Side-chain swaps in a minibinder against an immunity protein

The starting design is a 68-residue minibinder that lays its second and third helices across a mostly helical patch of its target, an immunity protein from Enterobacterales.

Target sequence: MINFKEMIERESVENILLYLAPLRSFPDIDNMFVRYKFEIIEKGLLYPAYANLLKGGMFIEDEKGHTRKGPNWKEPEFVTKKKYGIE

Starting design: MIREEAREALSIFEELLKQSGEERFNGFLNSLRKLSEKVDNPNVSEETLELTRISAEQRIDFIAKRMQ

Predicted complex (target, then binder):
């Protein structure tokens, strides 16, 4: 069981996106931030972080607009270390 | 009129969500609700109102891009 509350409270927006954007729809990620760290939404920080990662090649978007891992994508350290119940 | 600009942006965001009728955008319902609460709070700063308008516009752009 993944502890998303602890993850979102402790990790950078960019690292959370590197993990979640290939796995969840963007509106669902938005809702997770509303639930667990609303200040990121209130300060308008989510979309610029995503845009920068997309521009940097960490993500690509398929023809339906879904986010996929891009050529420069790298697994964030908290995933490699299996933090928050990640296997 | 910073507050009114923020309210207008949230109204457009809400209308796009309704017009889409698409379940894939339903994740935005909580950000719509929470941002609307901010705009209606008389004690919020002008900076918060400006950021709220920007946040609504970001989500409007997301939806509009995917509805074309």
């Amino acid at each position: 069981m993944i502890n998303f509350k602890e993850m979102i409270e402790r990790e950078s927006v960019e690292n959370i996106l590197l993990y979640l954007a290939p796995l969840r729809s963007f509106p669902d990620i938005d809702n997770m931030f509303v639930r667990y760290k609303f200040e990121i939404i209130e300060k308008g920080l989510l979309y610029p972080a995503y845009a920068n990662l997309l521009k940097g090649g960490m993500f690509i978007e398929d023809e339906k607009g879904h986010t996929r891992k891009g050529p420069n994508w790298k697994e964030p350290e908290f995933v490699t270390k299996k933090k928050y119940g990640i296997e | 009129m910073i507050r009114e600009e923020a309210r207008e942006a949230l109204s457009i965001f809400e209308e796009l969500l309704k017009q889409s009728g698409e379940e894939r955008f339903n994740g935005f319902l909580n950000s719509l609700r929470k941002l609307s609460e901010k705009v209606d709070n008389p004690n919020v700063s002008e900076e918060t109102l400006e950021l709220t308008r920007i946040s609504a516009e970001q989500r409007i752009d997301f939806i509009a891009k995917r509805m074309q």

All structures and binding outcomes here are computer predictions, not measurements.

The binder's Phe28, Gln58, Arg59 and Phe62 gather around the target's Tyr47, while its Lys34 and Lys38 lie against the target's Phe38. Salt bridges reach the target's Asp30, Glu42 and Glu61. Each variant makes swaps in the current lead, the best binder so far, beginning with this design.

1. Does swapping Asn30 to Tyr, Lys38 to Ala and Leu51 to Tyr reduce affinity? Asn30 hydrogen-bonds to the target's Asn31, Lys38 pairs with its Glu42, and Leu51 touches its Lys43. Prediction: Yes, affinity seems to fall sharply. The model finds no reliable placement for the binder. Alanine cannot keep the salt bridge, but any of the swaps could contribute.

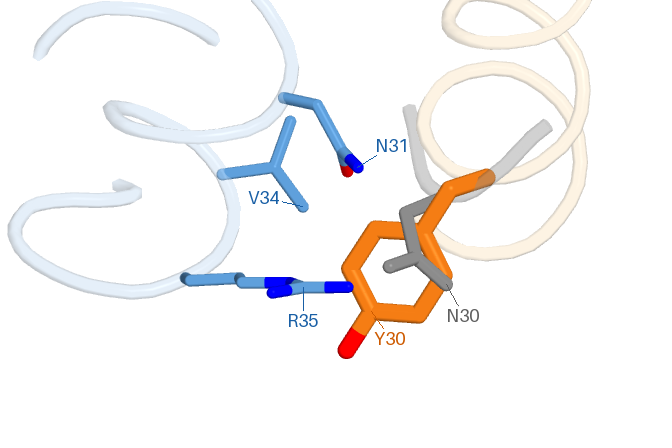
Asn30 to Tyr near target Asn31, Val34 and Arg35, with the old side chain gray, the new one orange and target residues blue. In every panel, a dashed line is a polar contact in that particular model; the discussion ignores those that don't recur across predictions.

2. Is Phe62 to Leu something I'd regret ordering? This helix 3 ring rests against the target's Phe26, Pro27 and Tyr47. Prediction: Probably; modelled binding gets much worse. Leucine still reaches Phe26 and Tyr47 but loses Pro27, suggesting that this aromatic patch prefers a broad, flat partner.

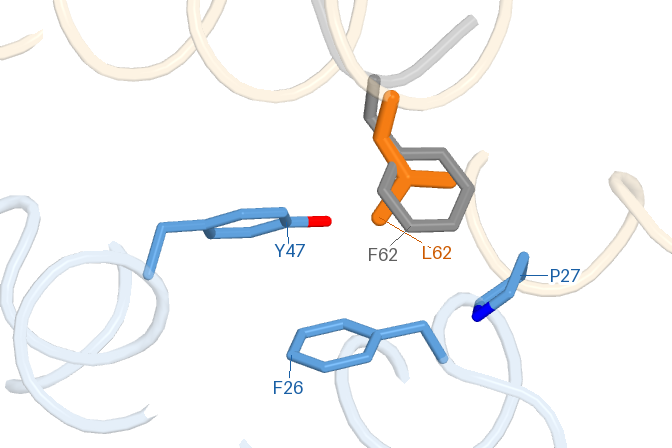
Phe62 to Leu beside target Phe26, Pro27 and Tyr47.

3. Does Arg59 to His make the association less stable? Arg59, on helix 3, forms a salt bridge with the target's Asp30 and leans on its Tyr47. Prediction: No, the computed association becomes more stable, and this variant is now the current lead. Histidine hydrogen-bonds to Asp30 and keeps Tyr47, so a compact polar ring may fit better than a long charged chain. Nearby, the binder's Gln58 settles against target Gly44, while its Phe62 loses target Pro27.

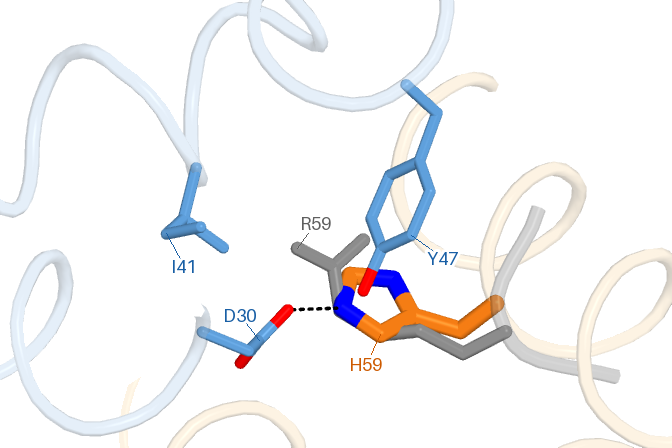
Arg59 to His with target Asp30, Ile41 and Tyr47.

4. Does Phe28 to Gly reduce affinity? In the current lead, this helix 2 residue covers the target's Pro27 and Asp30. Prediction: Yes, expected affinity drops steeply. The binder sits differently, with glycine only grazing the target's Ile41. Removing the ring probably leaves a gap, and glycine may also loosen the helix.

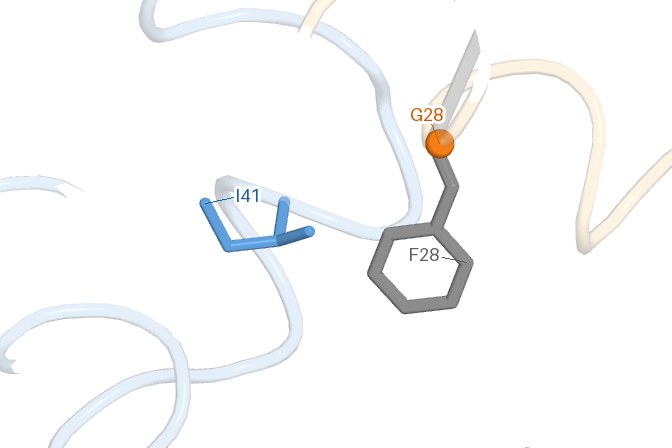
Phe28 to Gly near target Ile41, with the old binder overlaid on the new pose.

5. Would I regret ordering Phe62 to Arg? The ring now touches the target's Phe26 and Tyr47. Prediction: Probably; computed binding is far weaker. The binder shifts, and arginine finds no lasting partner. A charged group seems a poor substitute beside these aromatic rings.

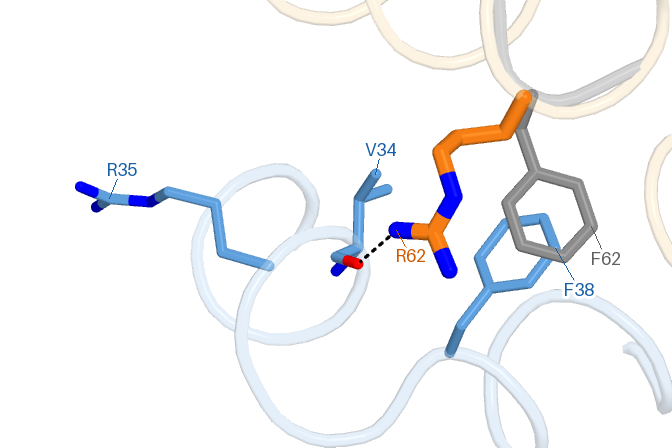
Phe62 to Arg with target Val34, Arg35 and Phe38, the old binder overlaid on the new pose.

6. Do Lys34 to Tyr, Thr52 to Lys and His59 to Met destabilize the association? Lys34 lies over the target's Val34 and Phe38, Thr52 skims its Glu42, and His59 meets its Asp30 and Tyr47. Prediction: Yes, the modelled association is much less stable. No dependable arrangement emerges. Methionine cannot replace histidine's hydrogen bond to Asp30, which is one possible cause among several.

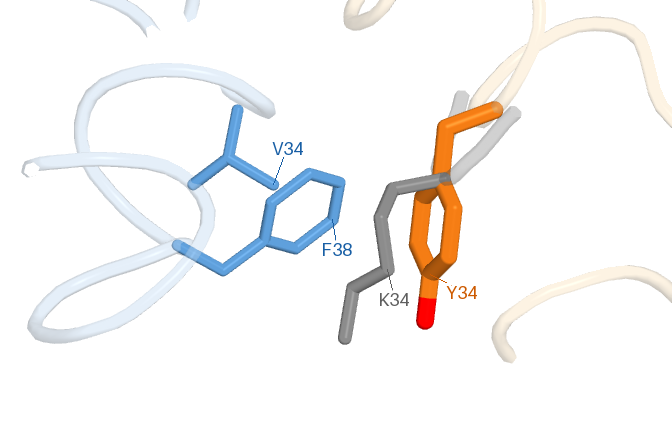
Lys34 to Tyr beside target Val34 and Phe38.

7. Does Lys38 to Tyr lower affinity? This helix 2 lysine lies along the target's Phe38 and forms a salt bridge with its Glu42. Prediction: Yes, affinity seems to decrease greatly. Tyrosine touches both residues but has no positive charge, so the missing salt bridge is the likely cost.

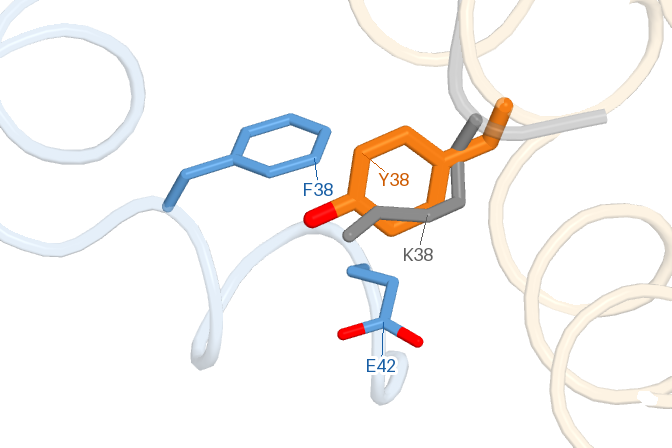
Lys38 to Tyr with target Phe38 and Glu42.

8. Is Gln58 to Met an order I'd regret? Gln58, on helix 3, hydrogen-bonds to the backbone of the target's Gly44 and nestles against its Tyr47 and Pro48. Prediction: Probably; modelled binding suffers badly. Methinine keeps the same neighbors without the hydrogen bond, which suggests that filling the space is not enough.

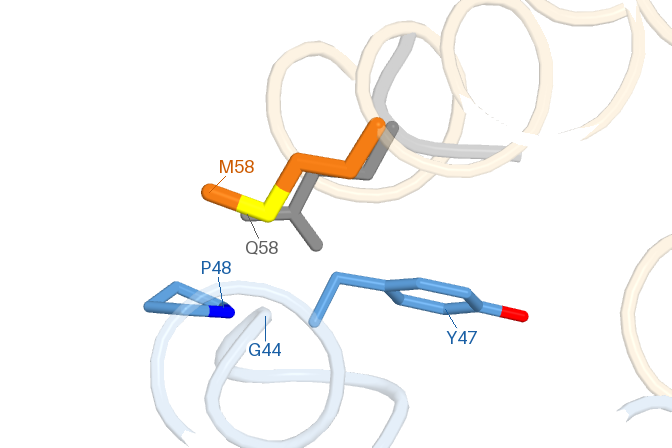
Gln58 to Met among target Gly44, Tyr47 and Pro48.

9. Do Phe28 to Val, Lys34 to Phe and Ser55 to Gln make the complex less stable? Phe28 contacts the target's Pro27 and Asp30, Lys34 its Val34 and Phe38, and Ser55 hydrogen-bonds to its Ile41 backbone. Prediction: Yes, computed stability falls a long way. The binder's position becomes uncertain. Valine may be too small or glutamine too long, but their effects cannot be separated.

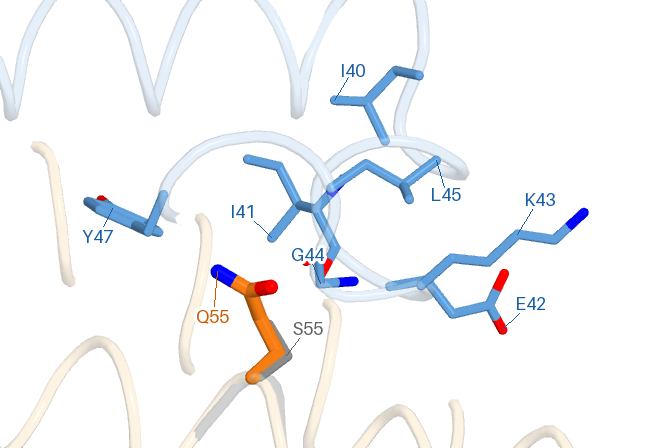
Ser55 to Gln near target Ile41, Glu42 and Gly44, with the variant overlaid on the earlier pose.

10. Do Leu35 to Phe, Gln58 to Phe and Phe62 to Met reduce affinity? Leu35 touches the target's Phe38, Gln58 bonds to its Gly44 backbone, and Phe62 meets its Phe26 and Tyr47. Prediction: Yes, expected affinity is much lower. The new side chains keep their neighbors, and Phe35 adds target Ile41. The binder's Ser55 gains hydrogen bonds to the target backbone, while its Lys38 fits less closely against target Glu42. Losing Gln58's bond and Phe62's ring, each costly alone, plausibly outweighs the gains.

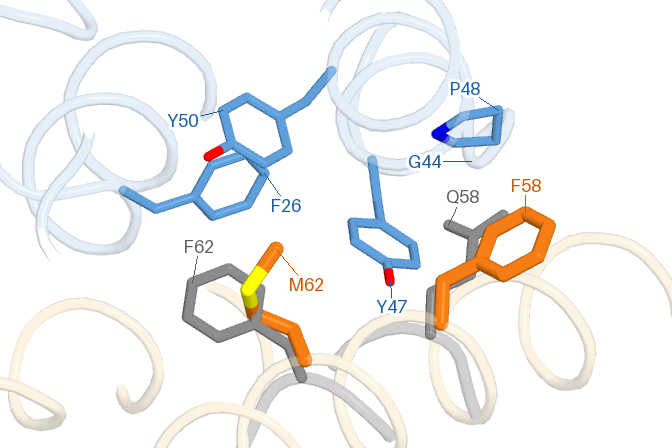
Gln58 to Phe and Phe62 to Met with target Phe26, Gly44, Tyr47, Pro48 and Tyr50.

11. Would I regret ordering Arg24 to Ser, Leu35 to Lys and Arg66 to Tyr? Arg24 brushes the target's Pro27, Leu35 rests on its Phe38, and Arg66 pairs with its Glu61. Prediction: Probably; computed binding gets far worse. The model cannot settle on a docking position. Putting a charge where leucine meets an aromatic ring is a plausible cause, though it is never tested alone.

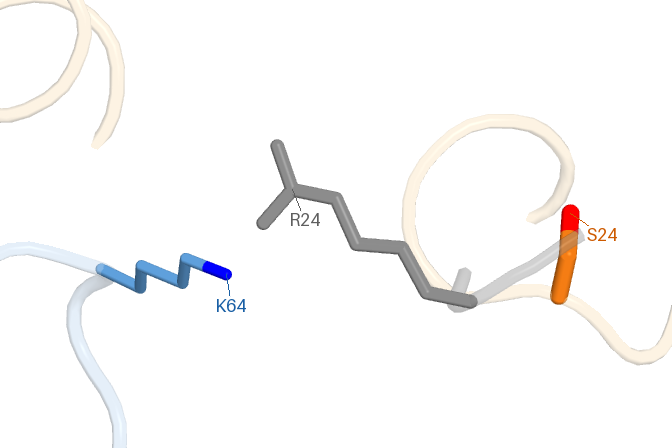
Arg24 to Ser near target Lys64, with the variant overlaid on the earlier pose.

12. Does Met67 to Thr make the association less stable? Met67 sits in the binder's tail, with no consistent target contact. Prediction: No, the modelled association becomes more stable, giving a new current lead that also keeps His59. Threonine has no regular partner either. Elsewhere, the binder's Asp61 gains a hydrogen bond to target Tyr47, its His59 leaves that ring, and its Phe62 regains target Pro27. The effect appears indirect, and the contacts do not show how it arises.

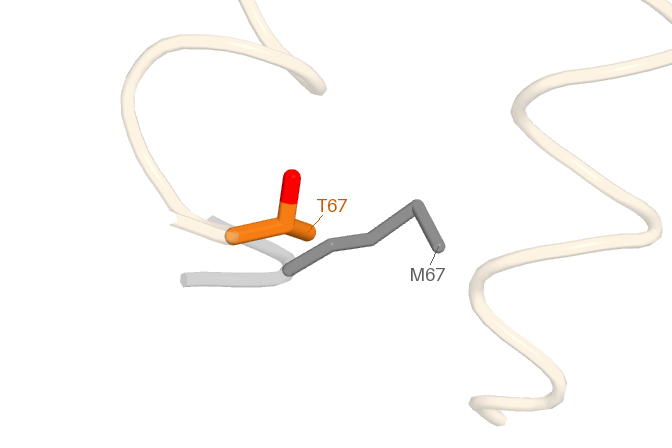
Met67 to Thr, with no target residue close enough to draw.

13. Do Ser55 to Gln, Gln58 to Ser and His59 to Ala reduce affinity? The original residues hydrogen-bond to the target's Ile41 backbone, Gly44 backbone and Asp30, respectively. Prediction: Yes, affinity seems to plunge. No trustworthy binding geometry remains, perhaps because the swaps together disturb helix 3's row of hydrogen bonds, which depend on side-chain reach.

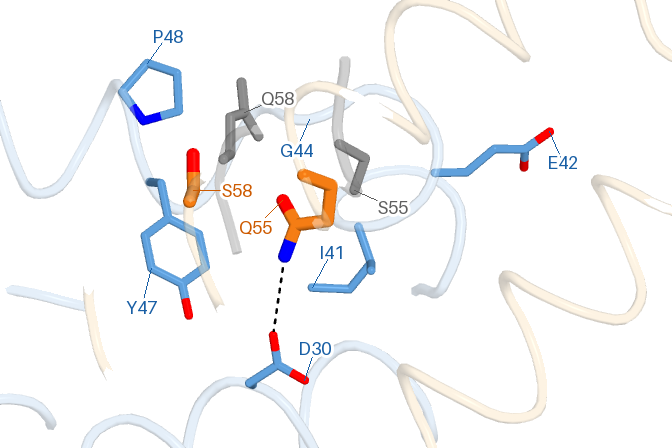
Ser55 to Gln and Gln58 to Ser near target Asp30, Ile41, Gly44 and Tyr47.

14. Is Gly27 to Asp something I'd regret ordering? This helix 2 glycine makes only glancing contact with the target's Pro27, Asp28, Asp30 and Asn31. Prediction: Probably; modelled binding gets worse. Aspartate presses against Pro27, Asp28 and Asn31, and repulsion from Asp28 likely offsets the closer fit. Among other shifts, the binder's Asp61 loses its hydrogen bond to target Tyr47.

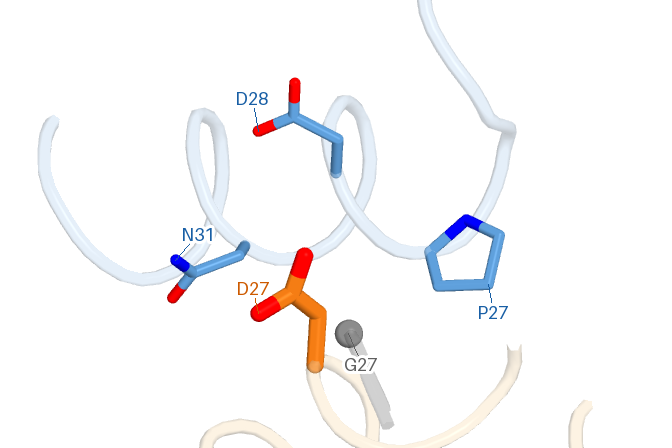
Gly27 to Asp beside target Pro27, Asp28 and Asn31.

15. Do Asn30 to Pro, Lys38 to Arg and Thr52 to Ile destabilize the complex? Asn30 bonds to the target's Asn31 and touches its Val34, while Lys38 pairs with its Glu42, which Thr52 just reaches. Prediction: No, computed stability rises, and all three swaps join the current lead. Proline touches Asn31 and Val34 without the hydrogen bond, arginine keeps the salt bridge and adds target Phe38, and isoleucine sits against Glu42. The binder's Leu35 and Thr48 also close in on Glu42, although its Asp61 leaves target Tyr47. A snugger fit around Glu42 may explain the gain, but no single swap can take credit.

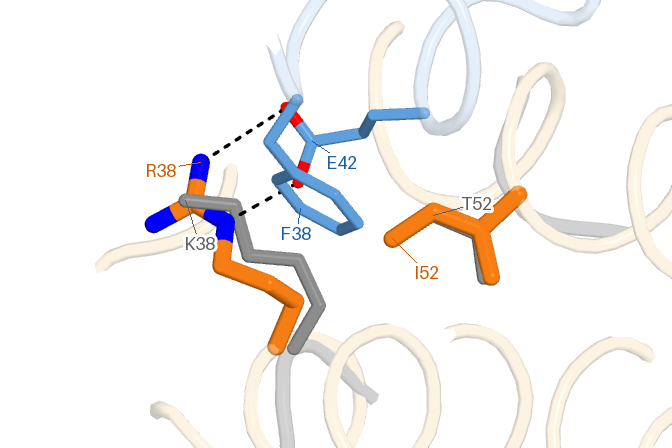
Lys38 to Arg and Thr52 to Ile with target Phe38 and Glu42.

16. Does Leu51 to Tyr alone reduce affinity? Leu51, on helix 3, leans against the target's Lys43. Prediction: No, affinity seems steady, and the current lead stays. Tyrosine keeps the Lys43 contact, suggesting that there is room for a ring here but little use for one.

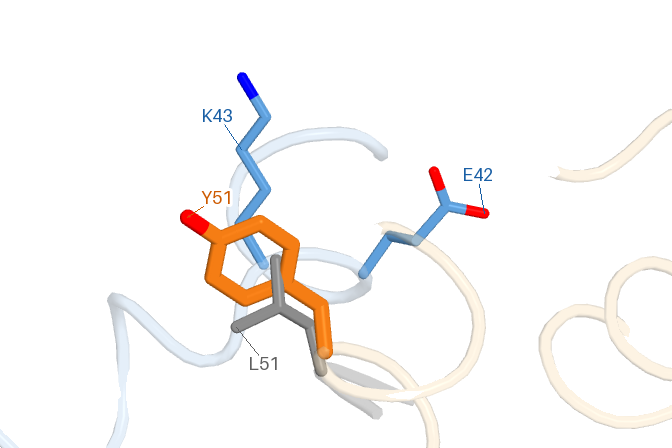
Leu51 to Tyr beside target Glu42 and Lys43.

17. Would I regret ordering Phe25 to Tyr, Lys34 to Arg and Arg66 to Ile? Phe25 grazes the target's Pro27, Lys34 covers its Val34 and Phe38, and Arg66 forms a salt bridge with its Glu61. Prediction: Not really; expected binding is about the same, and the swaps are not kept. Tyrosine stays peripheral, while Arg34 bonds to the target's Val34 backbone and retains Phe38. Isoleucine loses Glu61, but the binder's Lys65 takes over that salt bridge and may compensate.

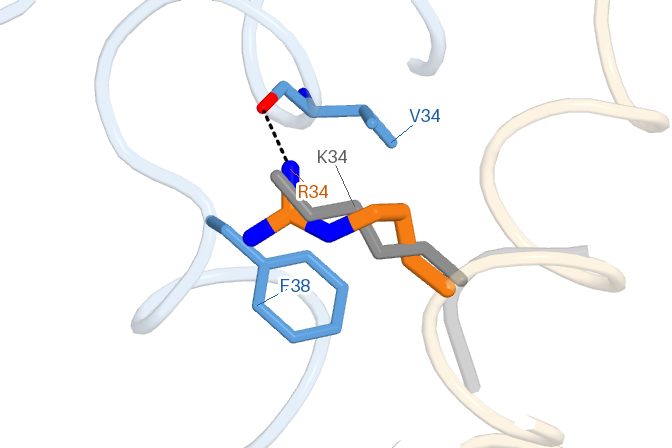
Lys34 to Arg with target Val34 and Phe38.

The best design is variant 15, predicted to bind far better than the start. It carries Asn30 to Pro, Lys38 to Arg, Thr52 to Ile, Arg59 to His and Met67 to Thr.

Final sequence: MIREEAREALSIFEELLKQSGEERFNGFLPSLRKLSERVDNPNVSEETLELIRISAEQHIDFIAKRTQ

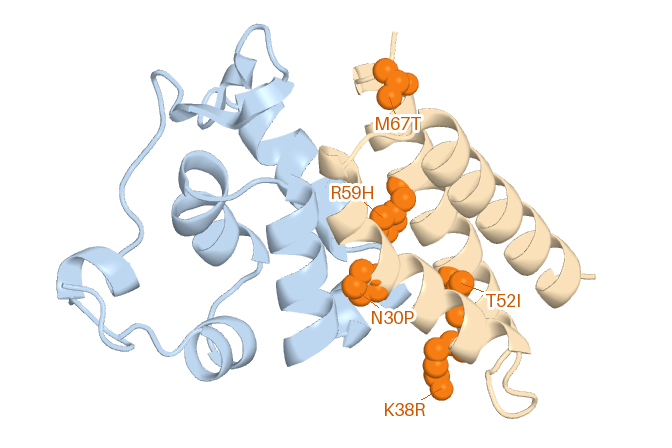
The final complex, with the target pale blue, the binder pale orange and side chains that differ from the start as orange spheres.

For this target, the predictions favor phenylalanines at binder positions 28 and 62, covering the patch around the target's Phe26, Pro27 and Tyr47. They also favor hydrogen bonds along helix 3: Gln58 to the target's Gly44 backbone, His59 to its Asp30 and, less certainly, Ser55 to its Ile41 backbone. Binder position 38 does best with a positive charge facing target Glu42, probably helped by hydrophobic neighbors at 35 and 52. Threonine at 67 appears to help indirectly, while positions 51 and 66 seem more forgiving.

The predictions argue against removing either phenylalanine ring, placing an acid beside the target's Asp28, or trading the binder's charge at 38 or hydrogen bond at 58 for a side chain that only fills the space.